Designing a nanobody against ornithine decarboxylase

The target is constitutive ornithine decarboxylase from Gammaproteobacteria, and the sequence used here may be a single domain of it.

Target sequence: MTSLRLSEAEGRVAAEGALPYPPGVLCVVPGEVWGGAVLRYFLALEEGVNMLPGFSPELQGVYSETDPDGIKRLYGNVLKA

The binder is a 120-residue nanobody, starting from: QVQLQESGGGLVQPGGSLRLSCAASGSDAKFLLMGWYRQAPGKQREQVATITARYSPYYADSVKGRFTISRDNAKNTVYLQMNSLKPEDTAVYYCNALYAVSSSGFGESWGQGTQVTVSS

Computed backbone of the complex, before any changes:
């Protein structure tokens, strides 16, 4: 599996399940293709992490990292192409 | 408690236009994502369009080029301009919002839906 920015994940196959906490919102399961509503949901959370001081939502299968440019981005694990 | 109220649905002929509106009330929450889903009889609810707090839109392939989503963050209102309507667009349209409620929490709300019918 390979870790990559969710902003670059469209069309890639999820290697692990991803779920924003609390449950009741869209999720991806292992083997599903990243895209559509669930990807847009996580990217909206990424915007929130950068816009709202102290906003740090609990996420499963998606990991927040601060990149060298100082911007926080969400990462997910995908199957190799 | 965030409440969403849709308006603007109705009956329209093929090729016509409608503009849906959805206003959020009941909180000063920060709305991260607002958008529209639809459900036709006998079908699963599907995403139509969404827009982030920074106005980044997304569209389902079936509506690209015909529908335009926009939002007014000062009013916590999202709009869907639907042009070149087809009978296949007939559905109940639901507003949906994702909002931050605390430093680690967020919530989701759905509207009650507004009927759009495209028929001659």
């Amino acid at each position: 599996m390979t870790s990559l920015r969710l902003s670059e994940a469209e069309g890639r196959v999820a290697a692990e399940g991803a779920l924003p906490y609390p449950p009741g919102v869209l999720c991806v399961v292992p083997g599903e293709v990243w895209g559509g509503a669930v990807l847009r949901y996580f990217l909206a959370l990424e915007e929130g992490v950068n816009m709202l001081p102290g906003f740090s939502p609990e996420l499963q299968g998606v990991y927040s990292e601060t990149d060298p440019d100082g911007i926080k981005r969400l990462y997910g694990n995908v199957l190799k192409a | 408690q965030v409440q969403l109220q849709e308006s603007g649905g109705g009956l329209v002929q093929p090729g016509g236009s409608l503009r849906l509106s959805c206003a959020a009330s009941g909180s000063d929450a920060k709305f991260l994502l607002m958008g529209w889903y639809r459900q036709a009889p006998g079908k699963q609810r599907e995403q139509v369009a969404t827009i982030t707090a920074r106005y980044s839109p997304y569209y389902a392939d079936s509506v690209k080029g015909r529908f335009t989503i926009s939002r007014d963050n000062a009013k916590n209102t999202v709009y869907l301009q639907m042009n070149s309507l087809k009978p296949e667009d007939t559905a109940v349209y639901y507003c949906n919002a994702l909002y931050a409620v605390s430093s680690s929490g967020f919530g989701e709300s759905w509207g009650q839906g507004t009927q759009v019918t495209v028929s001659s």

The target site combines a helical face, including Arg40, Tyr41, Ala44, Leu45, Glu47 and Met51, with loops carrying Pro20 through Pro22, Leu52, and Phe55 through Glu58. Numbering runs sequentially along each chain, without an antibody scheme. All structures and binding outcomes here are computed, not measured.

1. Problem: If we swap in Leu33 to His, Leu98 to Phe, Ser104 to Ile and Phe106 to Tyr, does the binder hold on differently? Solution: Yes, its predicted hold is far weaker, so the starting design stays. Originally, binder Leu33, Leu98 and Phe106 all meet target Tyr41, with Phe106 also reaching the Pro20 loop. The variant cannot be placed reliably, so contacts cannot explain the loss.

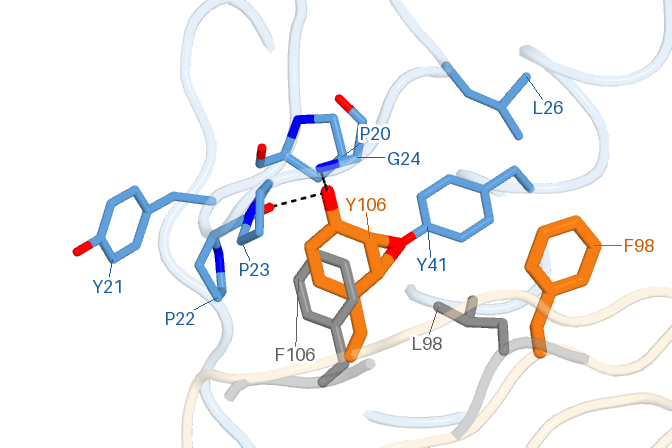
Phe106 to Tyr and Leu98 to Phe near target Tyr21 and Tyr41, with old side chains gray, new ones orange and target residues blue. These views use one predicted model apiece and draw its polar contacts as dashes; the description keeps to bonds found in a majority of the models.

2. Problem: We introduce Lys30 to Phe, Arg54 to Leu, Leu98 to Trp and Phe106 to Arg. What happens to binding? Solution: Predicted binding increases, and all four carry forward. Binder Phe30 reaches target Met51 as well as Leu52, while Leu54 retains arginine's contacts with Glu47 and Met51. Binder Trp98 keeps target Tyr41 and trades Leu45 for Leu26. Arg106 exchanges broad nonpolar packing for contact with target Phe55 and hydrogen bonds to Tyr41 and the Tyr21 backbone. More hydrophobic cover around Met51 may help, but no substitution is isolated.

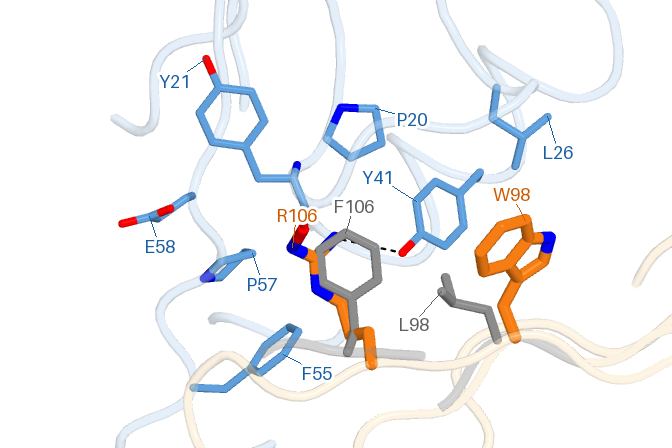
Phe106 to Arg and Leu98 to Trp near target Tyr21, Leu26, Tyr41 and Phe55.

3. Problem: How do Phe30 to Met and Leu32 to Tyr rate for binding? Solution: Harmful, by prediction, and neither is kept. Binder position 30 trades target Met51 for Gly48. Position 32 leaves target Phe55 for the helix, hydrogen bonding to Tyr41, and binder Leu54 loses its backbone bond to Glu47. The new contacts may not repay those lost.

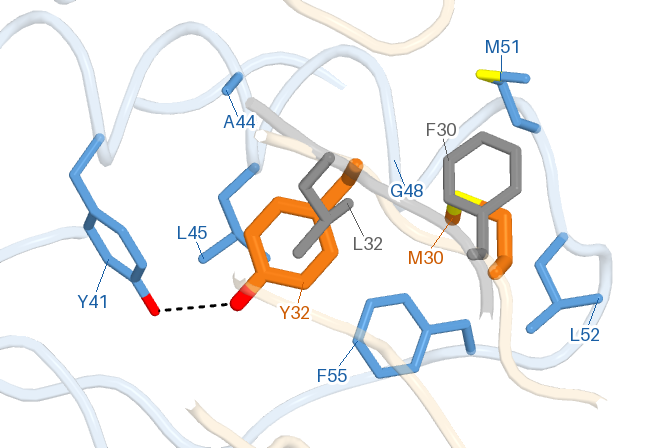
Leu32 to Tyr and Phe30 to Met near target Tyr41, Met51 and Phe55.

4. Problem: With Leu54 to Arg and Arg106 to Tyr, does the binder's hold change? Solution: Yes, the modelled hold weakens, and both are dropped. Binder position 54 keeps the same partners. Tyr106 still bonds to the target Tyr21 backbone and gains Pro22, but gives up Phe55 and the Tyr41 hydrogen bond. Leaving Phe55 may contribute, as may the restored charge at 54.

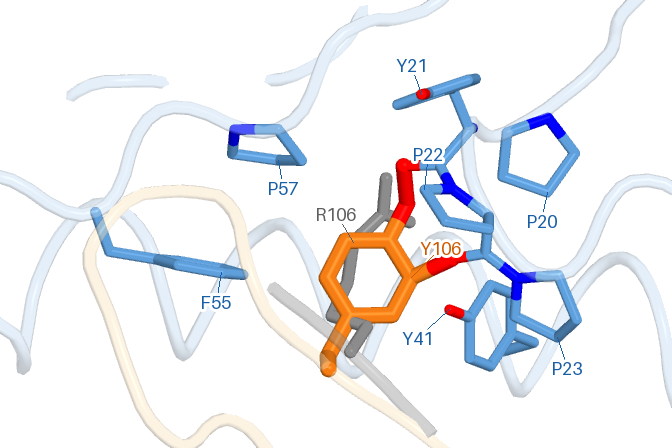
Arg106 to Tyr near target Tyr21, Pro22, Tyr41 and Phe55.

5. Problem: What happens to binding if we introduce Arg106 to Val? Solution: Computed binding increases, giving the best design so far. This CDR3 position loses its hydrogen bonds but stays against target Phe55, and binder Trp98 gains target Pro20. A compact hydrophobic residue probably suits this largely nonpolar patch because it avoids the cost of burying a charge.

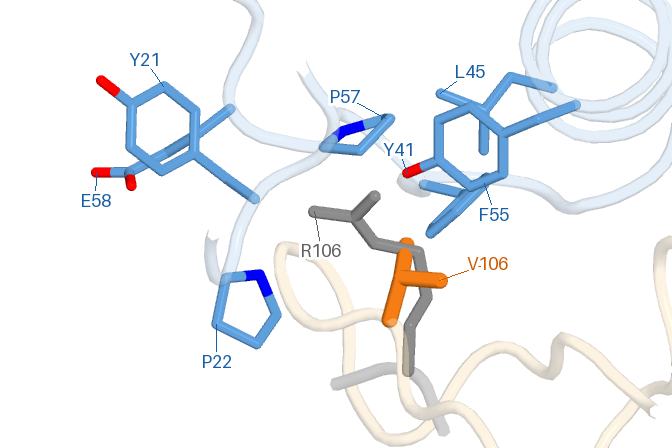
Arg106 to Val near target Tyr21, Tyr41 and Phe55.

6. Problem: How should we rate Phe30 to Val with Ala100 to Val? Solution: Beneficial in the model, and both carry forward. Binder Val30 keeps target Leu52 but releases Met51, while Val100 offers Phe55 more nonpolar surface than alanine does. Backbone hydrogen bonds appear from binder Ala53 to target Glu47 and from binder Ser104 to target Glu58. The pair may let the whole binder seat better.

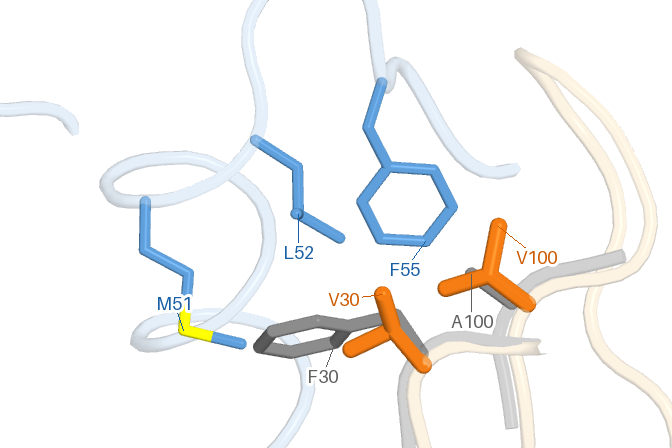
Phe30 to Val and Ala100 to Val near target Met51, Leu52 and Phe55.

7. Problem: If we swap in Trp98 to Met, Ser103 to Lys, Ser104 to Leu and Val106 to Phe, is the hold any different? Solution: Yes, it is predicted to be far weaker, and none is kept. Beforehand, binder Trp98 rests on target Pro20 and Tyr41, Val106 meets Phe55, and the serines pair with the Ser56 and Glu58 backbones. Remaking so much of CDR3 may disrupt this fit, though no dependable structure shows how.

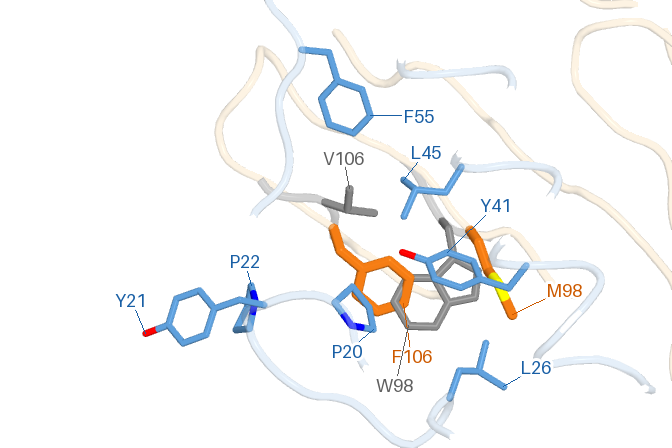
Val106 to Phe and Trp98 to Met near target Pro20, Tyr41 and Phe55.

8. Problem: We introduce Ser104 to Arg. What happens to binding? Solution: Predicted binding stays about level, so serine remains. Both residues bond to target Glu58 backbone to backbone, which probably explains the tolerance. No salt bridge appears despite the opposite charges.

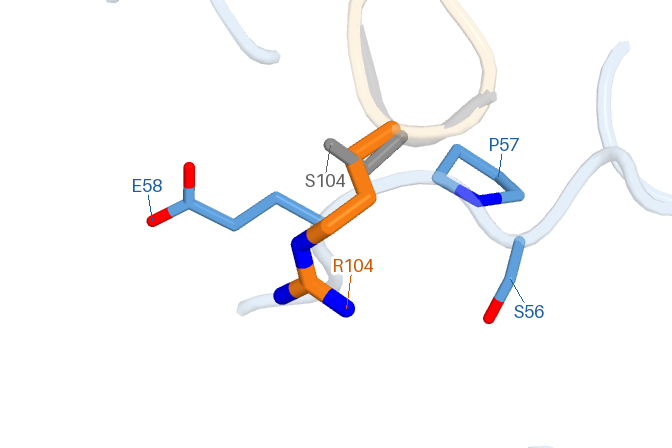
Ser104 to Arg near target Ser56, Pro57 and Glu58.

9. Problem: How do Leu32 to Gly, Leu33 to Arg, Thr52 to Ala and Tyr58 to Asn rate? Solution: Very harmful, as modelled, and all are dropped. The binding arrangement becomes uncertain. The old side chains cover target Phe55, Arg40 and Ala44, with binder Thr52 hydrogen bonding to Glu47. Lost packing, or a positive charge beside target Arg40, could be responsible.

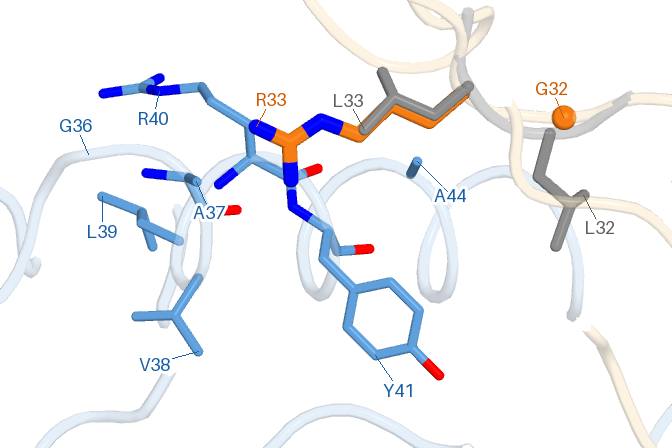
Leu32 to Gly and Leu33 to Arg, laid onto the earlier design's pose, near target Arg40, Tyr41 and Ala44.

10. Problem: Does swapping in Trp98 to Leu and Val106 to Tyr alter the hold? Solution: Yes, the computed hold falls sharply, so the step 6 design stays. Binder position 98 trades target Pro20 for Leu45. Tyr106 touches target Pro20, Tyr21, Leu45 and Pro57 and bonds to the Tyr21 backbone, but leaves Phe55, as in step 4. Its wider reach apparently cannot replace the tryptophan and valine pairing.

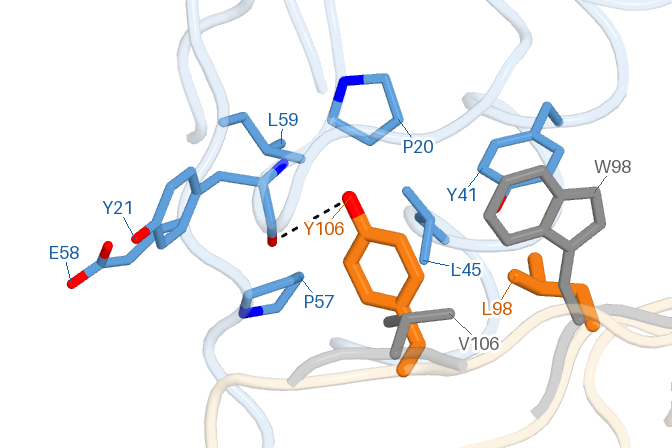
Val106 to Tyr and Trp98 to Leu near target Pro20, Tyr21, Tyr41 and Leu45.

11. Problem: What does introducing Val106 to Ile do to binding? Solution: Expected binding barely moves, and valine stays. Isoleucine keeps target Phe55 and adds Tyr41, Leu45 and Pro57. There seems to be room for a slightly larger branched residue, but the added contacts bring no clear gain.

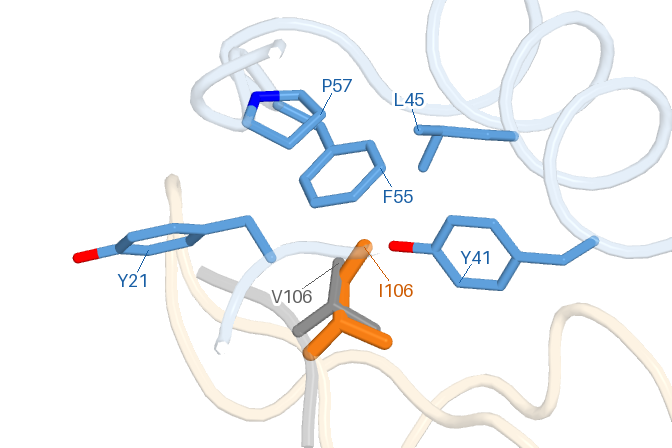
Val106 to Ile near target Tyr41, Leu45, Phe55 and Pro57.

12. Problem: How does Leu32 to Tyr with Glu108 to Leu rate? Solution: The prediction is strongly harmful, and neither is kept. Binder Leu32 lies against target Phe55, whereas Glu108 has no stable partner. The variant finds no convincing placement. Together with step 3, this casts suspicion on Tyr32, though neither step tests it alone.

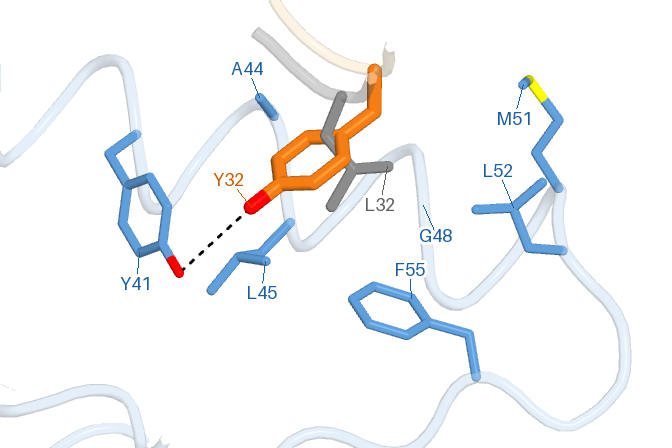
Leu32 to Tyr near target Tyr41, Leu45 and Phe55.

13. Problem: With Leu32 to Val and Ser103 to Gly, does the binder hold on differently? Solution: Yes, it loses much of its predicted hold, and both are dropped. Valine may be too short to reach target Phe55, and glycine may loosen the backbone that pairs with target Ser56. Without a trustworthy pose, both ideas remain tentative.

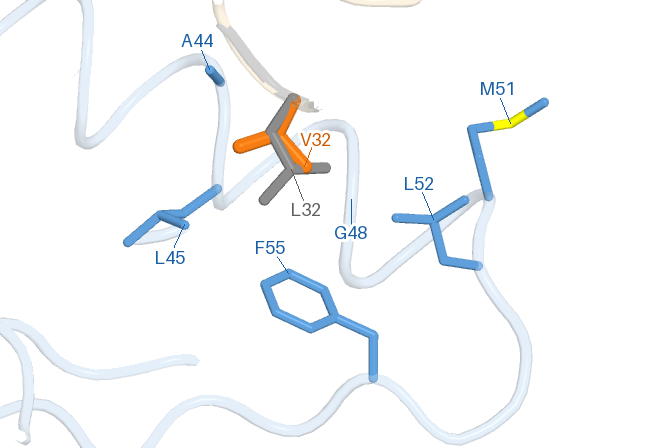
Leu32 to Val near target Leu45, Leu52 and Phe55.

14. Problem: We introduce Ser104 to Thr. What happens to binding? Solution: Modelled binding is about the same, and serine stays. The backbone bond to target Glu58 persists, again suggesting that this side chain matters little.

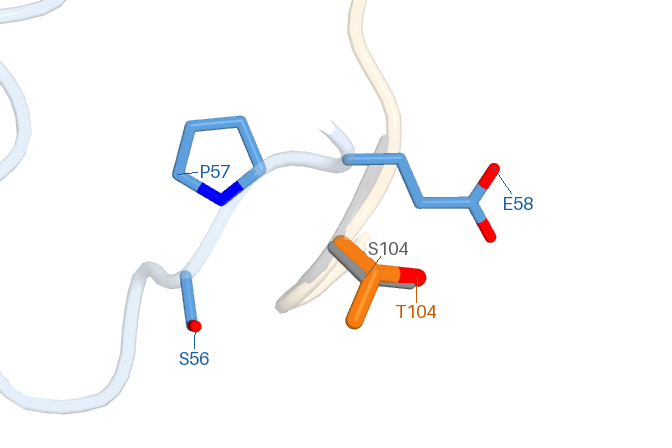
Ser104 to Thr near target Ser56, Pro57 and Glu58.

15. Problem: How do Leu33 to Ile, Thr50 to Met, Val100 to Pro and Ser103 to Arg rate? Solution: Very harmful to predicted binding, so none carries forward. Binder Ile33 trades target Arg40 for Tyr41, while Met50 reaches Ala37 and Arg40, the latter only grazed by threonine. Positions 100 and 103 keep their partners. Elsewhere, binder Tyr37, Ala53 and Trp98 lose their links to target Ala37, Glu47 and Pro20, respectively, suggesting a shifted fit.

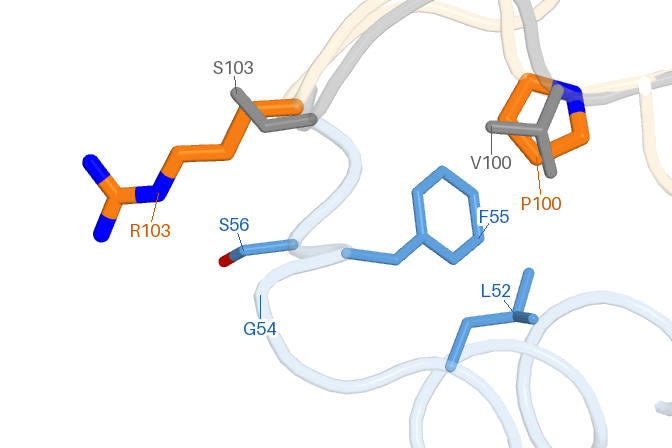
Ser103 to Arg and Val100 to Pro near target Phe55 and Ser56.

16. Problem: If we swap in Leu32 to Gln, Ala53 to Arg, Leu54 to Lys and Tyr58 to Glu, does the hold change? Solution: Yes, it is expected to weaken greatly, and all are dropped. Polar or charged groups replace side chains that rest on target Phe55, Met51, Glu47 and Arg40. Losing hydrophobic cover is a plausible cause, but the variant's placement is unresolved.

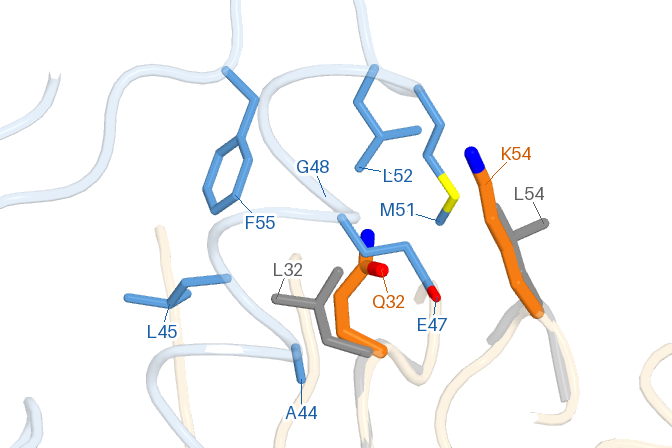
Leu32 to Gln and Leu54 to Lys, laid onto the earlier design's pose, near target Glu47, Met51 and Phe55.

The overall best design comes from step 6 and is predicted to bind far better than the start, with a confidently modelled interface. It carries Lys30 to Val, Arg54 to Leu, Leu98 to Trp, Ala100 to Val and Phe106 to Val.

Final sequence: QVQLQESGGGLVQPGGSLRLSCAASGSDAVFLLMGWYRQAPGKQREQVATITALYSPYYADSVKGRFTISRDNAKNTVYLQMNSLKPEDTAVYYCNAWYVVSSSGVGESWGQGTQVTVSS

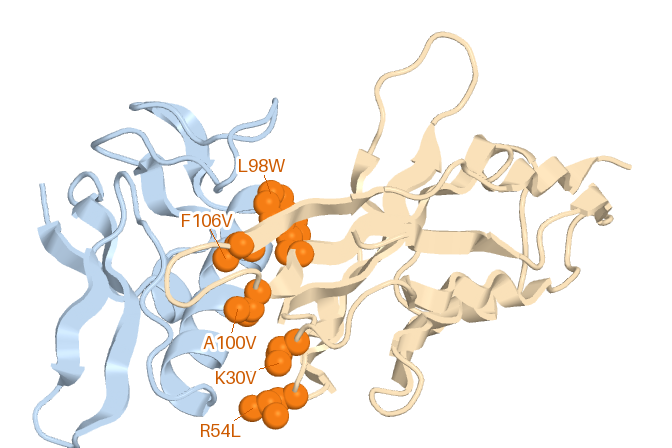
The final complex, with the target pale blue, the binder pale orange and side chains that differ from the start as orange spheres.

The predictions favor aliphatic side chains around target Phe55, supplied by binder Leu32, Val100 and valine or isoleucine at 106. They also favor a design with Trp98 against target Pro20 and Tyr41, Val30 on Leu52 and Leu54 on Met51, although these substitutions are tested only in groups. Along the helix, binder Leu33 and Tyr58 cover target Arg40, while Thr52 and the backbone at 53 and 54 hydrogen bond to Glu47. Binder positions 103 and 104 pair with the target backbone, and 104 accepts serine, threonine or arginine.

At binder position 106, the predictions prefer valine to arginine. On the weaker evidence of combined substitutions, they also favor avoiding aromatic rings there, keeping Leu32 and Leu33, and keeping new charges off the nonpolar contacts.